Designing a minibinder against a methyltransferase small domain-containing protein

A loop histidine, surrounded by aromatic side chains from the binder, marks the site on this target, a methyltransferase small domain-containing protein from Alphaproteobacteria. All structures and outcomes here are computed predictions, plausible but untested by experiment.

Target sequence: MQWTTDGFLGGKLRIKQPEKGFRAGSDAVLLAASVDISEDQSLLDVGCGVGTAALCVKWREPYCNVFGLEFQSELAGAARENAVLNELDHKFEILDANIADRQQFKSLFGPNGREFLADAFDHVITNPPFYEEGKAQRSPSEIRTKAHIEGEADLEFWIRFCVARLKPKGSLTVIHRADRLDDLLAHMGEGCGSLKIIPLWPNSTTPAKRVLVQGIKTGKGPLKLLSGVVLHEMDGKPTENAEKLLRSGAPLSQIGN

Starting 63-residue binder: DDEEFFLKLFDDPKLSRELSLKFAKEKFGFENEKEMTDYGYNFQTFYDWFGDEFIEFLREALK

A model of the two together, with the target as the first chain:
Amino acid sequence: MQWTTDGFLGGKLRIKQPEKGFRAGSDAVLLAASVDISEDQSLLDVGCGVGTAALCVKWREPYCNVFGLEFQSELAGAARENAVLNELDHKFEILDANIADRQQFKSLFGPNGREFLADAFDHVITNPPFYEEGKAQRSPSEIRTKAHIEGEADLEFWIRFCVARLKPKGSLTVIHRADRLDDLLAHMGEGCGSLKIIPLWPNSTTPAKRVLVQGIKTGKGPLKLLSGVVLHEMDGKPTENAEKLLRSGAPLSQIGN
Amino acid sequence: DDEEFFLKLFDDPKLSRELSLKFAKEKFGFENEKEMTDYGYNFQTFYDWFGDEFIEFLREALK
């Protein structure tokens, strides 16, 4: 497998990642920018890949307790290497596990030293797998049976896993395709409230292709549709806010949203 | 079909990186891959942010 080492946050992070396949980009940085975390809190990145989003959070708050969950052992290994490379490996732990296989979690532990599935986090972040709709036009019972038998993870299952890892009043933040927003809201709404929708606009006139959705486990506030972030000027150059978020590593809360 | 076209190129890492840099030079005046990746820009993010414009660029570049 061939690897590259790429700069993020204007070169303040260096990330080793596979040359082929999904490569971390602005989505990971924007996901990380959306989380407000303090040094005494814990965060889980579900499907952390090579650790880019988790390390962006860790870079901003070096003393917070960060966990990453990644099924692919080569990516999990690279995430550990990336933490060391950036000197961010204190209170940073990567767990090799498939969320669809509960057996794999029996030997794993959470941030409070309990068995992983019995423990909980203050924050969960995730960039769920991009495509699950390669499934044929099957009945709901056939789809459910296949996912159960084959251990297949779809968006609904992924979101339920994430919510289950939260403490009461903990936050879940998801970055995903804007054209799946209706499904995302339905799944997050089953266990979270106080949902916030933060569109990520290519420019001031182009429909968003990505969205951030934040929810609070057991939250009771109404849904809010926020103005979001405009990433590019009409001439295509990054906006001032895109510079702050993507190059300087500023949190979204510091941007006039 | 546009998505299949994109994914086929996505599976060719050398070509997709070359095309990404070419797009970044034309769109932003970036001189090298470091400037591109410092923003988290790559082949996927150009598709995400520029959509049909990027697809049209790719089809023209490969004629």

Each trial makes one or more replacements in the parent sequence, meaning the best binder so far, and is compared with it. Only improvements are carried forward.

Problem 1. Should the T37F variant bind worse than the parent sequence?

Solution. No, it is predicted to bind about as well. Binder Thr37, in helix 3, rests against target Asp6. Phenylalanine only grazes target Asp6, Gly7 and Phe8, so the larger ring apparently finds no pocket to fill.

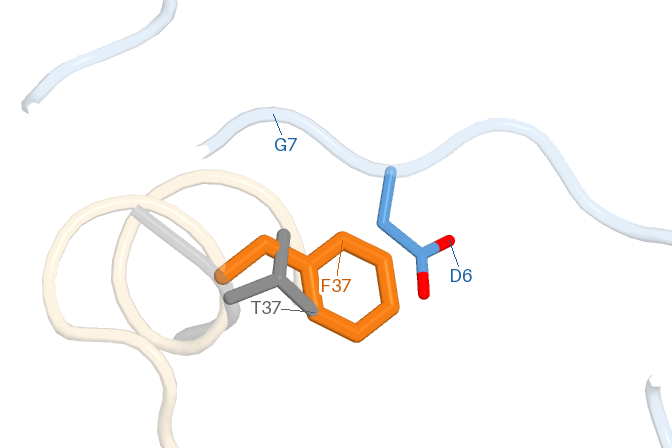
T37F near target Asp6 and Gly7, with the old side chain gray, the new one orange and target residues blue. Only one of the repeated predictions is pictured each time, with dashes for its possible hydrogen bonds; the text follows the consensus of the predictions, so the two can differ.

Problem 2. Does Y41F sacrifice binding strength?

Solution. Yes, predicted strength falls. Binder Tyr41, in a loop, hydrogen-bonds to target His232. Phenylalanine keeps the ring but lacks the hydroxyl, and the variant cannot be placed reliably on the target, suggesting that this bond helps anchor the binder.

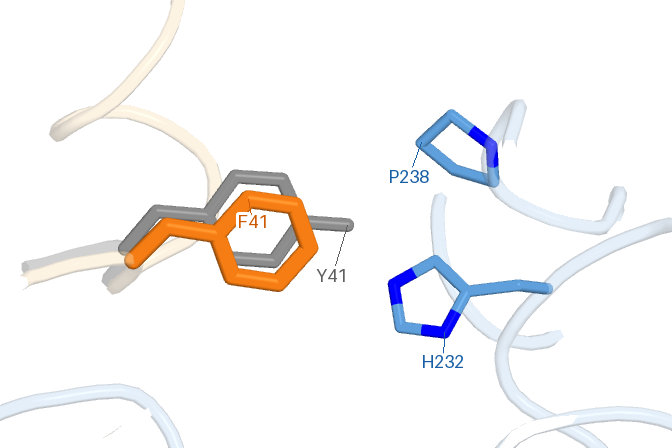
Y41F beside target His232 and Pro238.

Problem 3. Suppose D38G were present. Would the binder be poorer?

Solution. No, it is predicted to be far better, and D38G is carried forward. Binder Asp38, in helix 3, touches target Gly10 and forms a salt bridge with target Arg247. Glycine gives up that bridge, but its backbone hydrogen-bonds to the backbones of target Gly7, Leu9 and Gly10. Removing the side chain probably lets the main chains fit closely together.

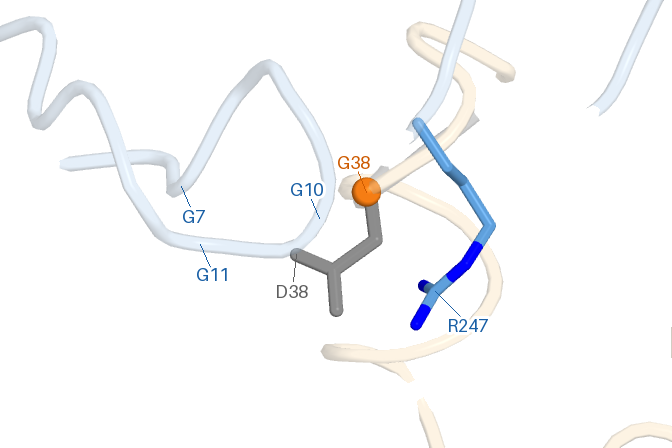
D38G with target Gly7, Gly10, Gly11 and Arg247.

Problem 4. Should the F30S variant bind worse than the parent sequence?

Solution. Yes, weaker binding is predicted. Binder Phe30, in a loop, only brushes target Pro238, and serine makes no lasting contact. So light a touch hardly explains the loss; the ring may help support the binder's own fold.

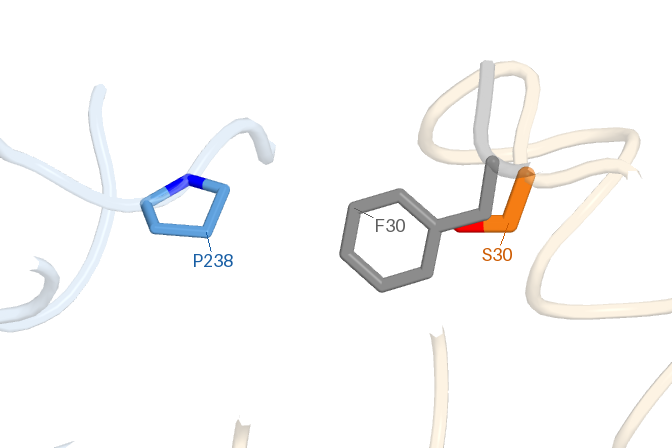
F30S near target Pro238.

Problem 5. Does K8S+Y41F sacrifice binding strength?

Solution. Yes, predicted strength drops sharply. Binder Lys8, in helix 1, has no stable target contact, whereas binder Tyr41 hydrogen-bonds to target His232 and lies against both it and target Leu246. The variant has no dependable bound arrangement. The missing hydroxyl is a likely contributor, though the effect of K8S is not isolated.

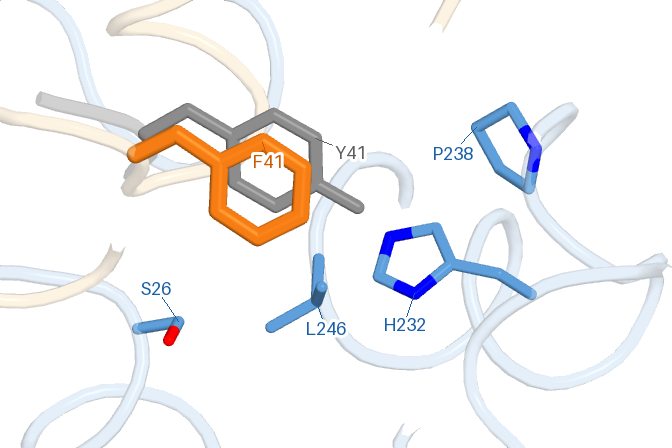
Y41F from K8S+Y41F, with target Ser26, His232, Pro238 and Leu246.

Problem 6. Suppose L7D+Y41F were present. Would the binder be poorer?

Solution. Yes, it is predicted to be much poorer. Binder Leu7, in helix 1, lies against target Ile143 and Arg144. The pair puts a charge in place of that nonpolar side chain and removes the binder's Tyr41 hydroxyl. The variant's placement is uncertain, and the loss cannot be divided between the replacements.

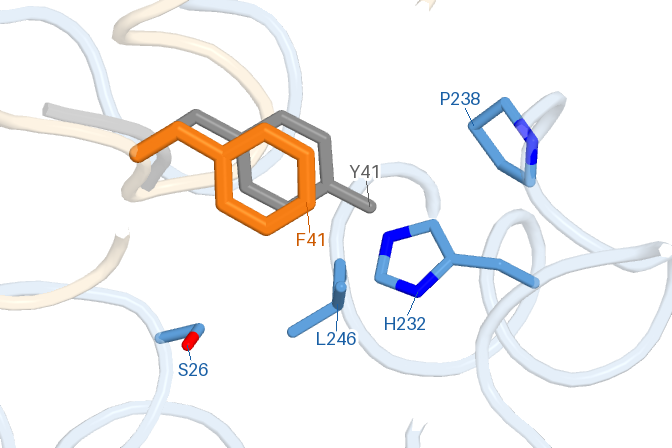
Y41F from L7D+Y41F, with target Ser26, His232, Pro238 and Leu246.

Problem 7. Should the M36I+E56K variant bind worse than the parent sequence?

Solution. No, it is expected to bind better, and both replacements are kept. Binder positions 36, in helix 3, and 56, in helix 5, make no persistent target contact before or after. Elsewhere, binder Glu3, Phe10 and Phe28 gain contacts with target Pro140, Ile143 and Lys237, respectively, while binder Tyr41 loses its packing against target His232. The fold may settle differently, but neither replacement can be credited alone.

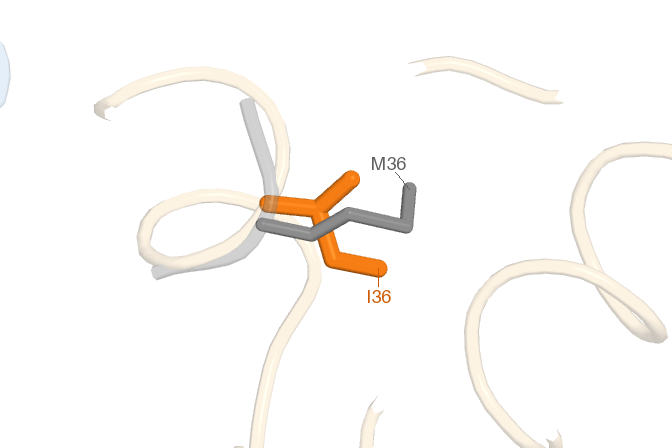
M36I, with no target residue near enough to draw.

Problem 8. Does D11G sacrifice binding strength?

Solution. No, predicted strength is preserved. Binder Asp11, in helix 1, forms a salt bridge with target Arg138, while glycine merely skims target Lys20. The bridge seems dispensable, perhaps because water competes for both charges.

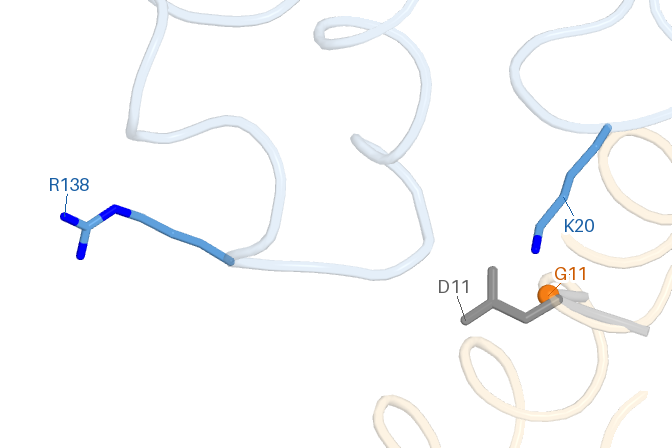
D11G with target Lys20 and Arg138.

Problem 9. Suppose D1Q were present. Would the binder be poorer?

Solution. Yes, it is predicted to be poorer. Neither side chain at the binder's first position holds on to the target, so direct contacts offer no explanation. The effect may pass through helix 1, since binder Glu3 loses contact with target Pro140, and binder Phe10 with target Gly21 and Ile143.

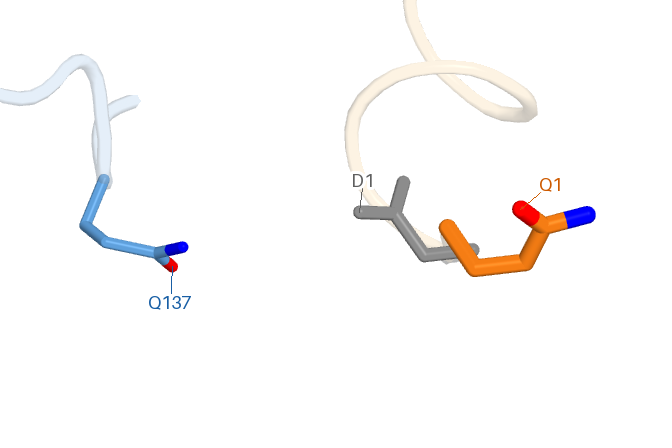
D1Q near target Gln137.

Problem 10. Should the E3D+T37G variant bind worse than the parent sequence?

Solution. Yes, far worse binding is predicted. Binder Glu3 rests on target Pro140, whereas the shorter aspartate only grazes target Ile143. Binder Thr37 contacts target Asp6 and hydrogen-bonds to the backbone of target Gly7; glycine keeps only faint contact with that strand. Binder Gly38 also loses its backbone bond to target Leu9. Either replacement, or both, could be responsible.

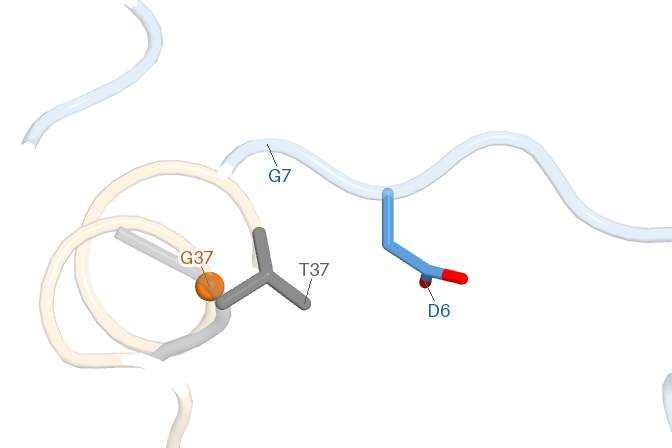
T37G beside target Asp6 and Gly7.

Problem 11. Does Q44M sacrifice binding strength?

Solution. No, computed strength stays about the same. Binder Gln44, in helix 4, lightly touches target Pro140, Ile143 and Arg144. Methionine just reaches that arginine, so its more hydrophobic side chain apparently buries little surface.

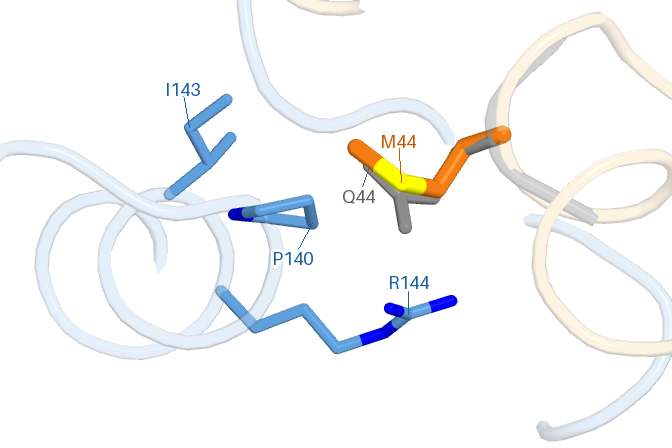
Q44M with target Pro140, Ile143 and Arg144.

Problem 12. Suppose L7S+Q44Y were present. Would the binder be poorer?

Solution. No, it is predicted to be about as good as before. At binder position 7, serine trades leucine's packing against target Arg138, Ser139 and Ile143 for a hydrogen bond to that arginine's backbone. Binder Tyr44 fits more snugly than glutamine, meeting target Phe22, Pro140, Ile143 and Arg144 and hydrogen-bonding to the proline's backbone. Gains and losses may cancel.

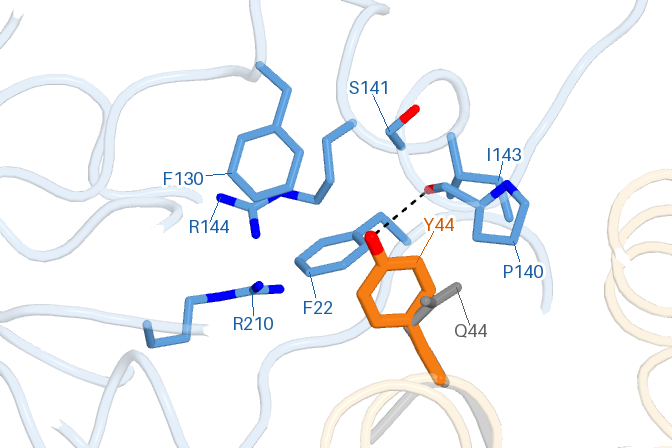
Q44Y among target residues including Phe22, Pro140, Ile143 and Arg144.

Problem 13. Should the G38Q variant bind worse than the parent sequence?

Solution. Yes, it is expected to bind worse. Glutamine keeps glycine's backbone bonds to target Gly7 and Gly10 and adds packing against target Gly10 and Gly11, but loses the bond to target Leu9. Binder Tyr39 also loses touch with target Leu246. As with aspartate, a side chain here seems to hinder the backbone fit.

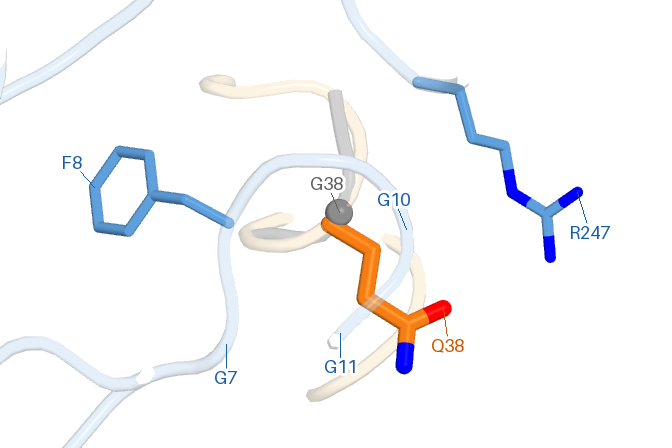
G38Q with target Gly7, Phe8, Gly10, Gly11 and Arg247.

Problem 14. Does W49Q sacrifice binding strength?

Solution. No, modelled strength holds. Binder Trp49, in helix 4, hydrogen-bonds to target Ser26 and lies against target Pro202, Arg210, Leu231 and His232. Glutamine retains only the histidine contact. The contacts do not explain why this costs so little.

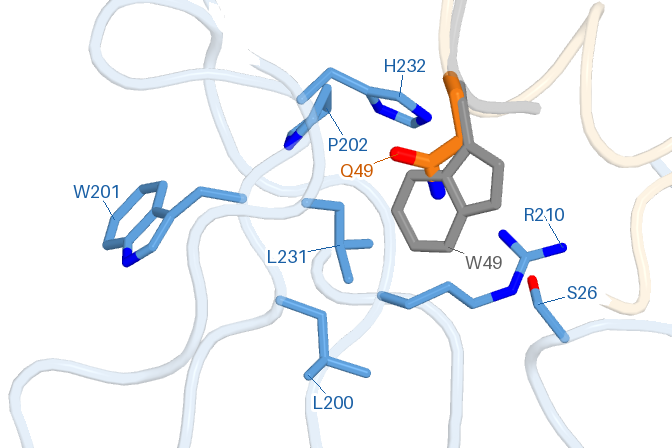
W49Q among target residues including Ser26, Pro202, Arg210, Leu231 and His232.

Problem 15. Suppose F10A+F50Y were present. Would the binder be poorer?

Solution. No, predicted binding is about as good. Alanine gives up binder Phe10's contacts with target Gly21 and Ile143. In helix 4, binder Tyr50 keeps phenylalanine's contacts with target His232 and Gly236 and adds a hydrogen bond to that glycine's backbone. The replacements may offset each other, or each may matter little.

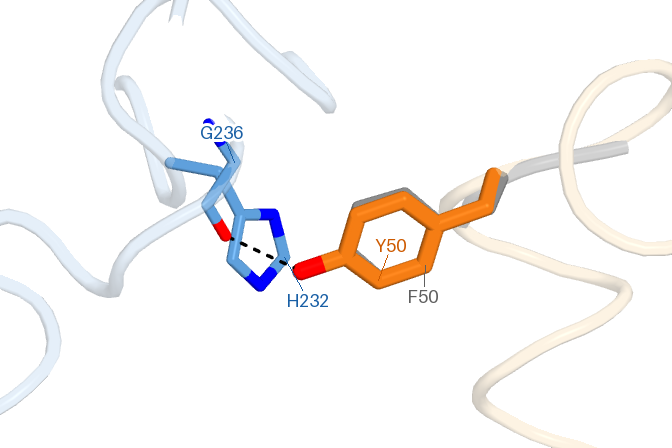
F50Y beside target His232 and Gly236.

Problem 16. Should the W49Y variant bind worse than the parent sequence?

Solution. No, better binding is predicted, and W49Y is kept. Like tryptophan, tyrosine hydrogen-bonds to target Ser26 and meets target Pro202, Leu231 and His232, though it loses target Arg210. Binder Tyr41 regains its packing against target His232, as it also does with W49Q. Perhaps both smaller side chains relieve crowding, while only tyrosine preserves most of the original contacts.

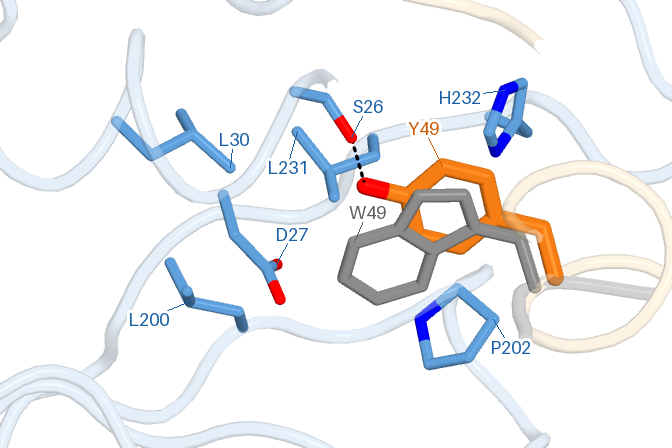
W49Y among target residues including Ser26, Pro202, Leu231 and His232.

The best design overall carries M36I+D38G+W49Y+E56K and is predicted to bind far better than the start, with a confidently modelled interface.

Final sequence: DDEEFFLKLFDDPKLSRELSLKFAKEKFGFENEKEITGYGYNFQTFYDYFGDEFIKFLREALK

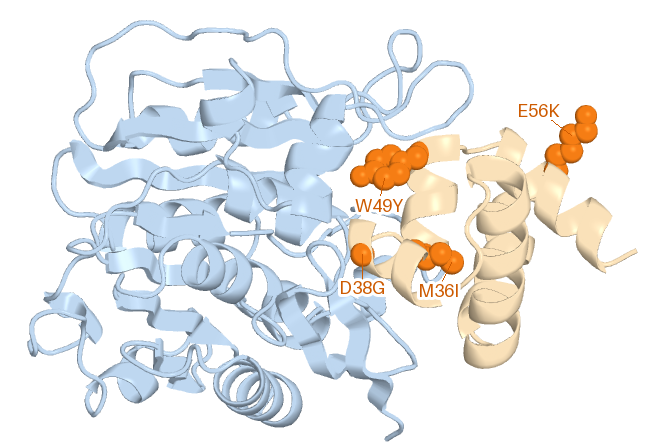
The final complex, with the target pale blue, the binder pale orange and side chains that differ from the start as orange spheres.

For this target, the predictions favor an interface centered on binder positions 37 to 42. They prefer glycine at 38, whose backbone meets target Gly7, Leu9 and Gly10, and tyrosine at 41, whose hydroxyl can bond to target His232. Binder Thr37, Tyr39, Gly40 and Asn42 add hydrogen bonds to target Gly7, Glu243, Ser26 and Ala24, respectively, though the last three binder positions are never varied. In binder helix 4, tyrosine is preferred to tryptophan or glutamine at 49, beside an aromatic residue at 50. Binder Ile36 and Lys56 are favored as a pair, while positions 11 and 44 appear tolerant.

The predictions argue against adding a side chain at binder position 38, removing the hydroxyl at 41, or shortening positions 3 and 37 together. They also favor keeping binder Asp1 and Phe30, however little these touch the target.